Scientist: The target is a bacterial FAS1-like dehydratase domain-containing protein: MSESEDETLVTQDMIDRQGVWGGERTSPPIAESDIRKWAIATYWPEKPPAIYWDAEYAAGTKHGGIIAPSDFNPFAWPVDRPTRPAAANTGQGGRGRTGLNGGQTDTYGVPMRADDVIRSRSRLKEWNERQGRMGLMLYTFTETEWTNQNDEMVRTRISTGIRY

The starting minibinder is: GEPDSGEPVTITIPGWQAFIPDGLSDEALAILDSLRTPDEFSTTMRLEIKELIETDPDSRLLRDLFQVKDAYMAEPRRRIAAAQ

Modelled complex:
């Protein structure tokens, strides 16, 4: 007799949090030099577009000033530097310890600018659990919303997590 | 790329595992395998690349990370520009 009717990777914490906004963060005001350094680092070895570092050039554009690239992360310099995660484990742990990035869907709104303050909030929007060939697979869909100090949408992201 | 139209731009990209080329060093693969979220990816790539440019600009690790960063980050930038 098999009575394994309730085996799941879904936790009570997930159920309790579904749809609930949390994880609120507020960035420091974006520094123009951070935009410049981000552009230099992420375009390396190419010279970044002038809109990201040349204030005189940027003033002549429809933006009226320097903007950040759409992928700029105003949270990229945390006070508590994250430790480098350990390499993928081959441990004896239970199901759900292996995770993958399943991709994302981004919606971009207004650009970020120097002096902007970005607010971030996230919620576990939904999940899908299914039996795969290797056992249970849990797909999670997390929504992260960024707004600026004027309550304008900067970016909304739906990130897909995969655990198994 | 940047949105120019004033209307929201929506793009979808796969996870960065799809952008890992053959032949990366074990050290680069270990870093990439440790990441779980796009924010974690962007933060780690920025910190590692900045540090390596300053301390060991000719390193294999720096070249390997650029390959993945370029492939993964270029695609959203390209799609945003095309959606203008």
């Amino acid at each position: 007799m098999s009575e394994s009717e309730d085996e799941t990777l879904v936790t009570q914490d997930m159920i309790d949090r579904q749809g609930v906004w949390g994880g609120e963060r507020t960035s420091p005001p974006i520094a123009e030099s951070d935009i410049r350094k981000w552009a230099i680092a992420t375009y390396w070895p190419e010279k970044p577009p002038a809109i990201y570092w040349d204030a005189e050039y940027a003033a002549g554009t429809k933006h009226g000033g320097i903007i950040a690239p759409s992928d700029f992360n105003p949270f990229a310099w945390p006070v508590d530097r994250p430790t480098r995660p350990a390499a993928a484990n081959t441990g004896q742990g239970g199901r759900g310890r292996t995770g993958l990035n399943g991709g994302q869907t981004d919606t971009y709104g207004v650009p970020m600018r120097a002096d902007d303050v970005i607010r971030s909030r996230s919620r576990l929007k939904e999940w899908n659990e299914r039996q795969g060939r290797m056992g249970l697979m849990l797909y999670t869909f997390t929504e992260t919303e960024w707004t600026n100090q004027n309550d304008e949408m900067v970016r909304t992201r739906i990130s897909t997590g995969i655990r198994y | 790329g940047e949105p120019d139209s004033g209307e929201p731009v929506t793009i979808t990209i796969p996870g960065w595992q799809a952008f890992i080329p053959d032949g990366l060093s074990d050290e680069a693969l270990a870093i990439l395998d440790s990441l779980r979220t796009p924010d974690e990816f962007s933060t780690t790539m920025r910190l590692e690349i900045k540090e390596l440019i300053e301390t060991d600009p000719d390193s294999r690790l720096l070249r390997d990370l650029f390959q993945v960063k370029d492939a993964y980050m270029a695609e959203p930038r390209r799609r945003i520009a095309a959606a203008q």

Colleague: Every structure and binding effect here is a computer prediction, not a measurement.

Scientist: What does T43M do in the binder's second helix?

Colleague: Predicted affinity holds steady. Thr43 only grazes target Asn73 and Ala76. Methionine also reaches target Phe75 and Pro82, but all these contacts are light. The start remains the parent, the design each step builds on.

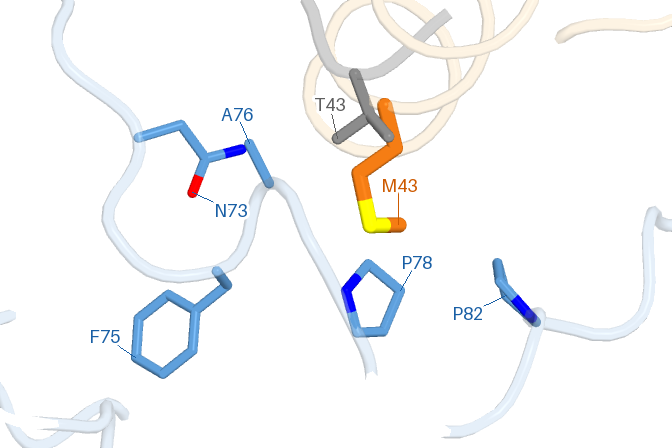
T43M, with the old side chain gray, the new one orange, and target residues including Asn73, Phe75, Ala76 and Pro82 blue. Here and below, any dashes link polar atoms that lie close in one sampled model; a bond that most other predictions lack is treated as absent in the text.

Scientist: And R46K, a turn along that helix?

Colleague: It matches the parent in silico and is left out. Lysine keeps arginine's positive charge and its packing against target Trp38 and Trp77, adding contact with Ala76 to no evident benefit.

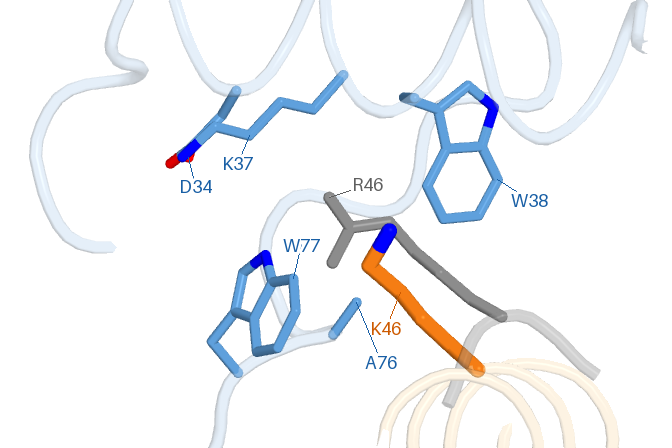
R46K beside target Trp38, Ala76 and Trp77.

Scientist: What about D4E, in the binder's opening loop?

Colleague: Predicted affinity is about the same, so Asp4 stays. Its salt bridge, backbone hydrogen bond and packing with target Lys62 dwindle to a light touch, and binder Glu2 lets go of target Tyr52 and Ile67. These loop contacts appear dispensable.

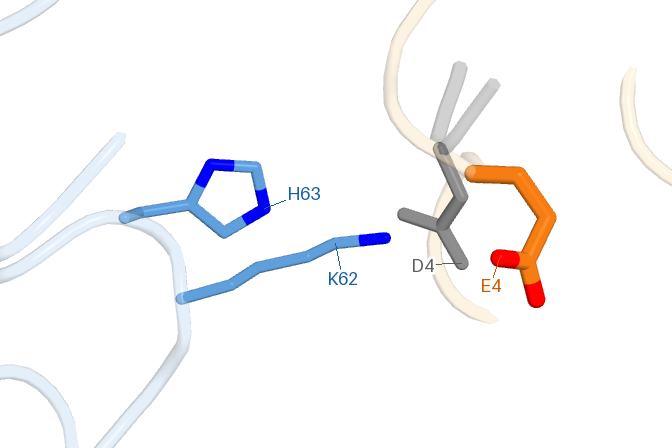
D4E near target Lys62 and His63.

Scientist: How does M73L fare in the third helix?

Colleague: It ties with the parent in silico and is set aside. Methionine rests against target Trp38, Thr42 and Asp71, while the shorter leucine keeps only Thr42. Binder Glu2 again loses its contacts.

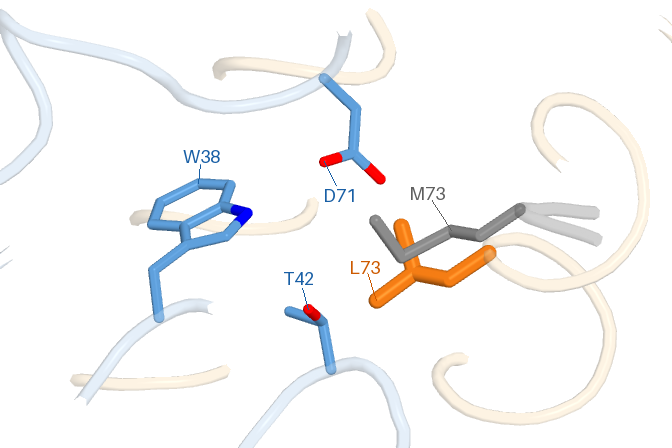
M73L with target Trp38, Thr42 and Asp71.

Scientist: And E40D, in the second helix?

Colleague: Predicted affinity hardly moves, and Glu40 stays. The edit shortens the side chain while keeping its charge, and neither version makes lasting contact with the target.

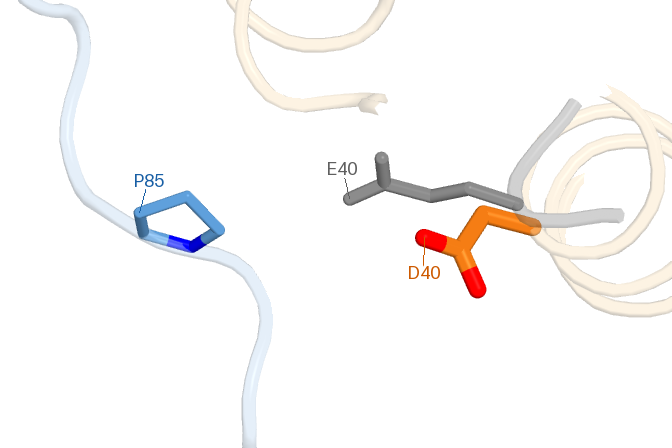
E40D near target Pro85.

Scientist: What happens with F66Y, in the third helix?

Colleague: This step leaves predicted affinity level, so the parent stands. Phenylalanine lies against target Trp44, which the more polar tyrosine only brushes. Elsewhere, binder Thr43 gains packing with target Ala76, while binder Arg36 leaves target Gly99 and binder Ser42 loses its hydrogen bond to target Asn73.

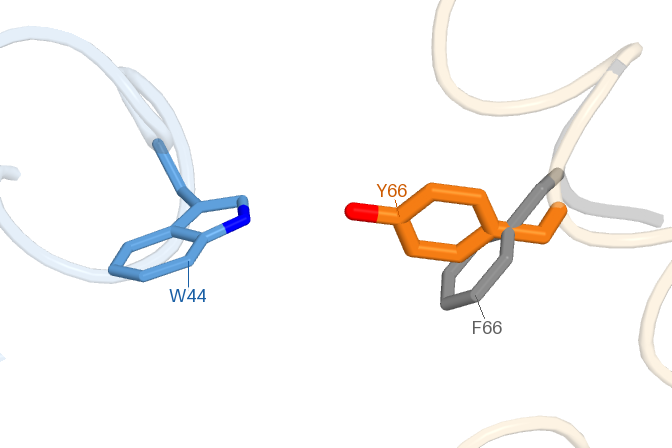
F66Y beside target Trp44, with the old binder overlaid on the new pose.

Scientist: What does R46V do in the second helix?

Colleague: Predicted affinity increases, and this becomes the parent. Valine meets the same target residues as arginine, Trp38 and Trp77, while binder Glu2 loses its contacts, so the contacts alone don't explain the gain. Since lysine makes no difference, this aromatic patch may prefer a compact, uncharged side chain.

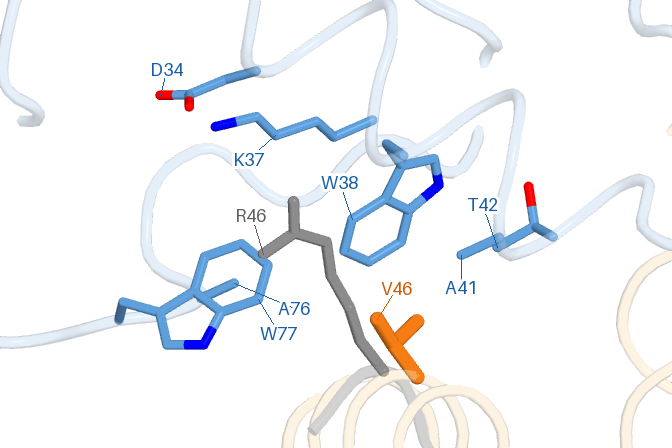
R46V among target Trp38, Ala41 and Trp77.

Scientist: And K50L, one turn further on?

Colleague: It outperforms the parent in silico by a wide margin and is carried forward with Val46. In the Val46 parent, Lys50 has no stable target contact, whereas leucine settles against target Lys37 and Ala41. Binder Val46 now reaches Ala41 too, and binder Pro38 and Ile80 gain packing with target Asn101 and Ser70, respectively. Leucine probably extends the helix's nonpolar face, which suits alanine's methyl group and the hydrocarbon stem of the target lysine.

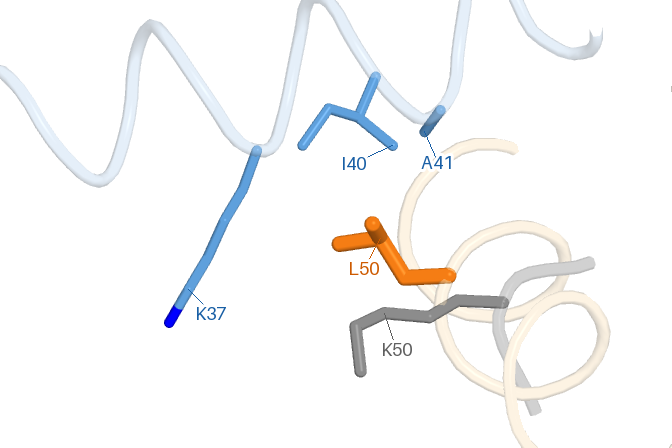
K50L with target Lys37, Ile40 and Ala41.

Scientist: How about M73R, in the third helix?

Colleague: Predicted affinity is higher, so Arg73 joins the parent. It keeps methionine's contact with target Asp71 and adds a hydrogen bond to target Tyr108, despite approaching the target's like-charged Arg157. Binder Lys69 gains a salt bridge with Asp71 and trades its packing and backbone bond with target Thr42 for a side-chain hydrogen bond, while binder Arg77 loses its bond to that backbone. A long polar side chain may suit this site in a way methionine and leucine cannot, though leucine appears only on an earlier parent.

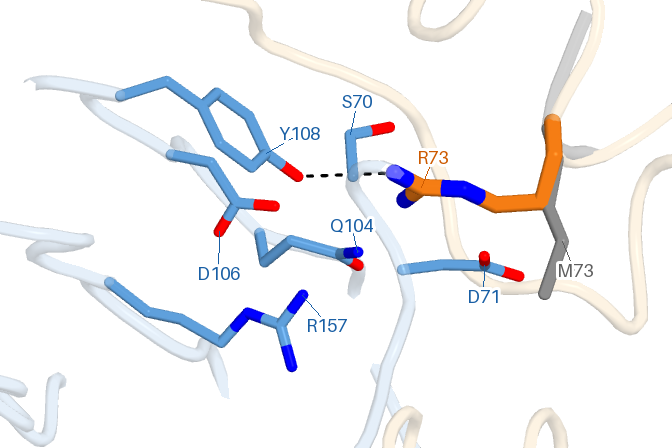
M73R amid target Asp71, Tyr108 and Arg157.

Scientist: What does P3G do in the opening loop?

Colleague: Predicted affinity is essentially unchanged, and Pro3 stays. Glycine allows more backbone freedom, but neither residue steadily engages the target.

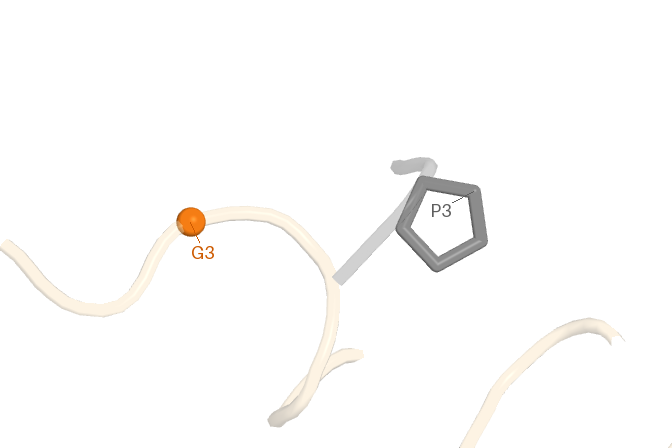
P3G, with the old binder overlaid on the new pose and no target residue near enough to draw.

Scientist: And T43V, in the second helix?

Colleague: It performs like the parent in silico and isn't kept. Threonine now hydrogen-bonds to target Asn73 and leans on Ala76. The similarly shaped valine packs against both, perhaps offsetting the missing hydroxyl. Binder Asp39 and Arg73 lose packing with target Trp146 and Asp71, respectively.

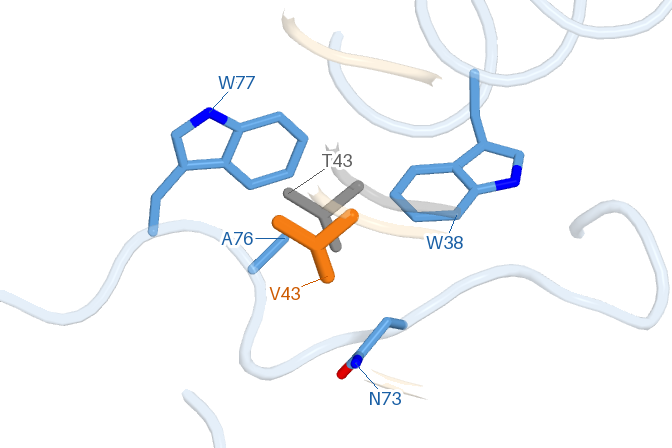
T43V beside target Asn73 and Ala76.

Scientist: What about D70R, in the third helix?

Colleague: Predicted affinity decreases, so Asp70 stays. Aspartate has no consistent target partner, and arginine merely skims target Glu46. Packing shifts elsewhere, with binder Phe66 reaching target Tyr43 and binder Arg73 replacing Arg77 against target Thr42. Arg73 also loses its hydrogen bond to target Tyr108. Reversing the charge beside binder Lys69 and Arg73 may unsettle those positive neighbours.

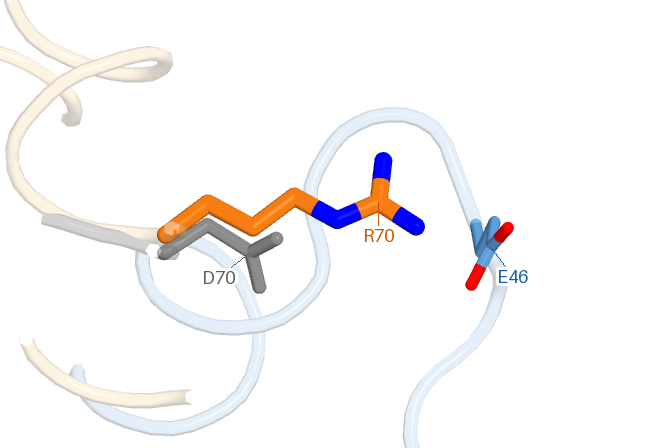
D70R near target Glu46.

Scientist: How does P76V fare, further along that helix?

Colleague: The step is neutral in silico, leaving the parent in place. Proline makes no sustained target contact, and valine just grazes target Tyr108. The binder's opening loop gains contacts, but Lys69 loses its salt bridge to target Asp71 and Arg73 its bond to Tyr108. Losing that bond therefore seems insufficient to explain the D70R result.

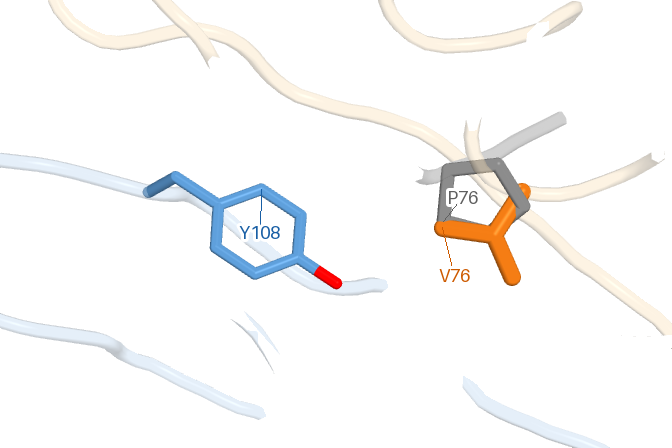
P76V beside target Tyr108.

Scientist: And F66S, in the same helix?

Colleague: Predicted affinity is similar, and Phe66 is retained. The small serine gives up most contact with target Trp44, but binder Ile49 now packs there, possibly compensating. Binder Lys69 and Arg73 again lose their polar links to target Asp71 and Tyr108.

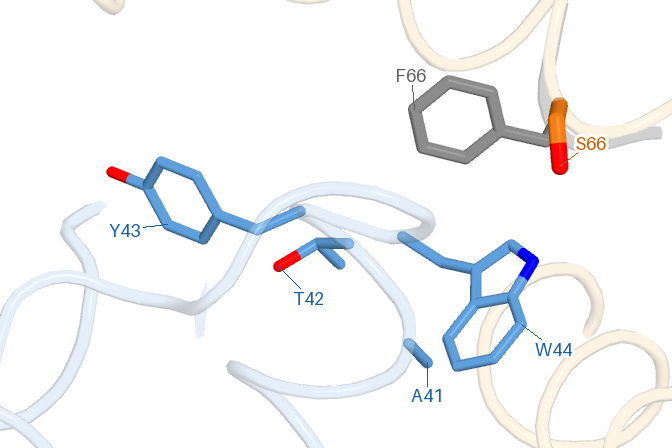
F66S with target Thr42, Tyr43 and Trp44.

Scientist: What does I13L do in the binder's strand?

Colleague: It comes out even in silico, so Ile13 stays. Leucine loses packing with target Gln104 but preserves their backbone hydrogen bond, which may matter more in strand pairing.

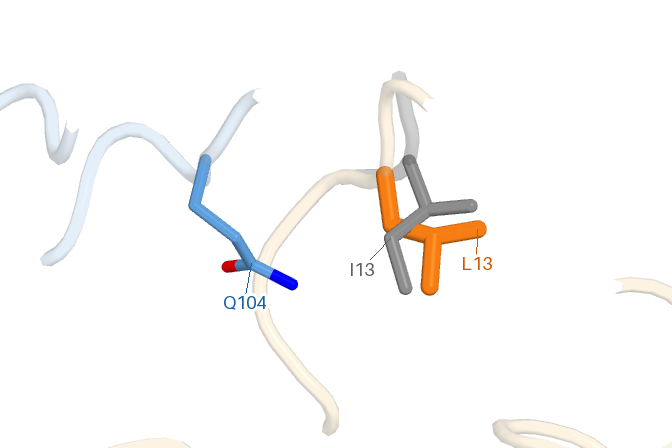
I13L beside target Gln104.

Scientist: Which design is best overall?

Colleague: The one carrying R46V, K50L and M73R, which has far higher predicted affinity than the start and a confidently modelled interface: GEPDSGEPVTITIPGWQAFIPDGLSDEALAILDSLRTPDEFSTTMVLEILELIETDPDSRLLRDLFQVKDAYRAEPRRRIAAAQ

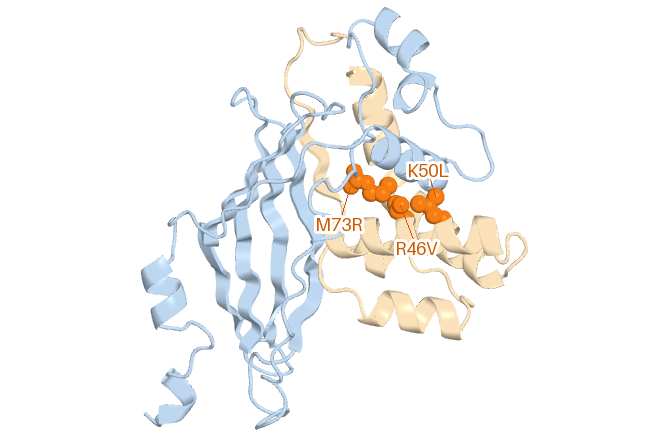
The final complex, with the target pale blue, the binder pale orange and the side chains changed by R46V, K50L and M73R as orange spheres.

Scientist: So what does this target want from a binder?

Colleague: The predictions favor nonpolar side chains on the second helix: Val46 against target Trp38 and Ala41, and especially Leu50 against target Lys37, Ile40 and Ala41. On the third helix they favor a long, positive hydrogen-bond donor, Arg73, alongside Lys69, facing target Thr42, Asp71 and Tyr108.

The modelled interface also rests on backbone pairing of binder Val9, Ile11 and Ile13 with target Tyr108, Asp106 and Gln104. Acidic binder Asp39 bridges to target Arg155 and Arg157, though no edit tests it, and nonpolar binder Ile53, Leu62 and Phe66 cover target Trp44.

The predictions argue against long positive side chains at binder positions 46 and 50 and against arginine at 70. The edits at 3, 4, 13, 40, 43, 66 and 76 make little computed difference.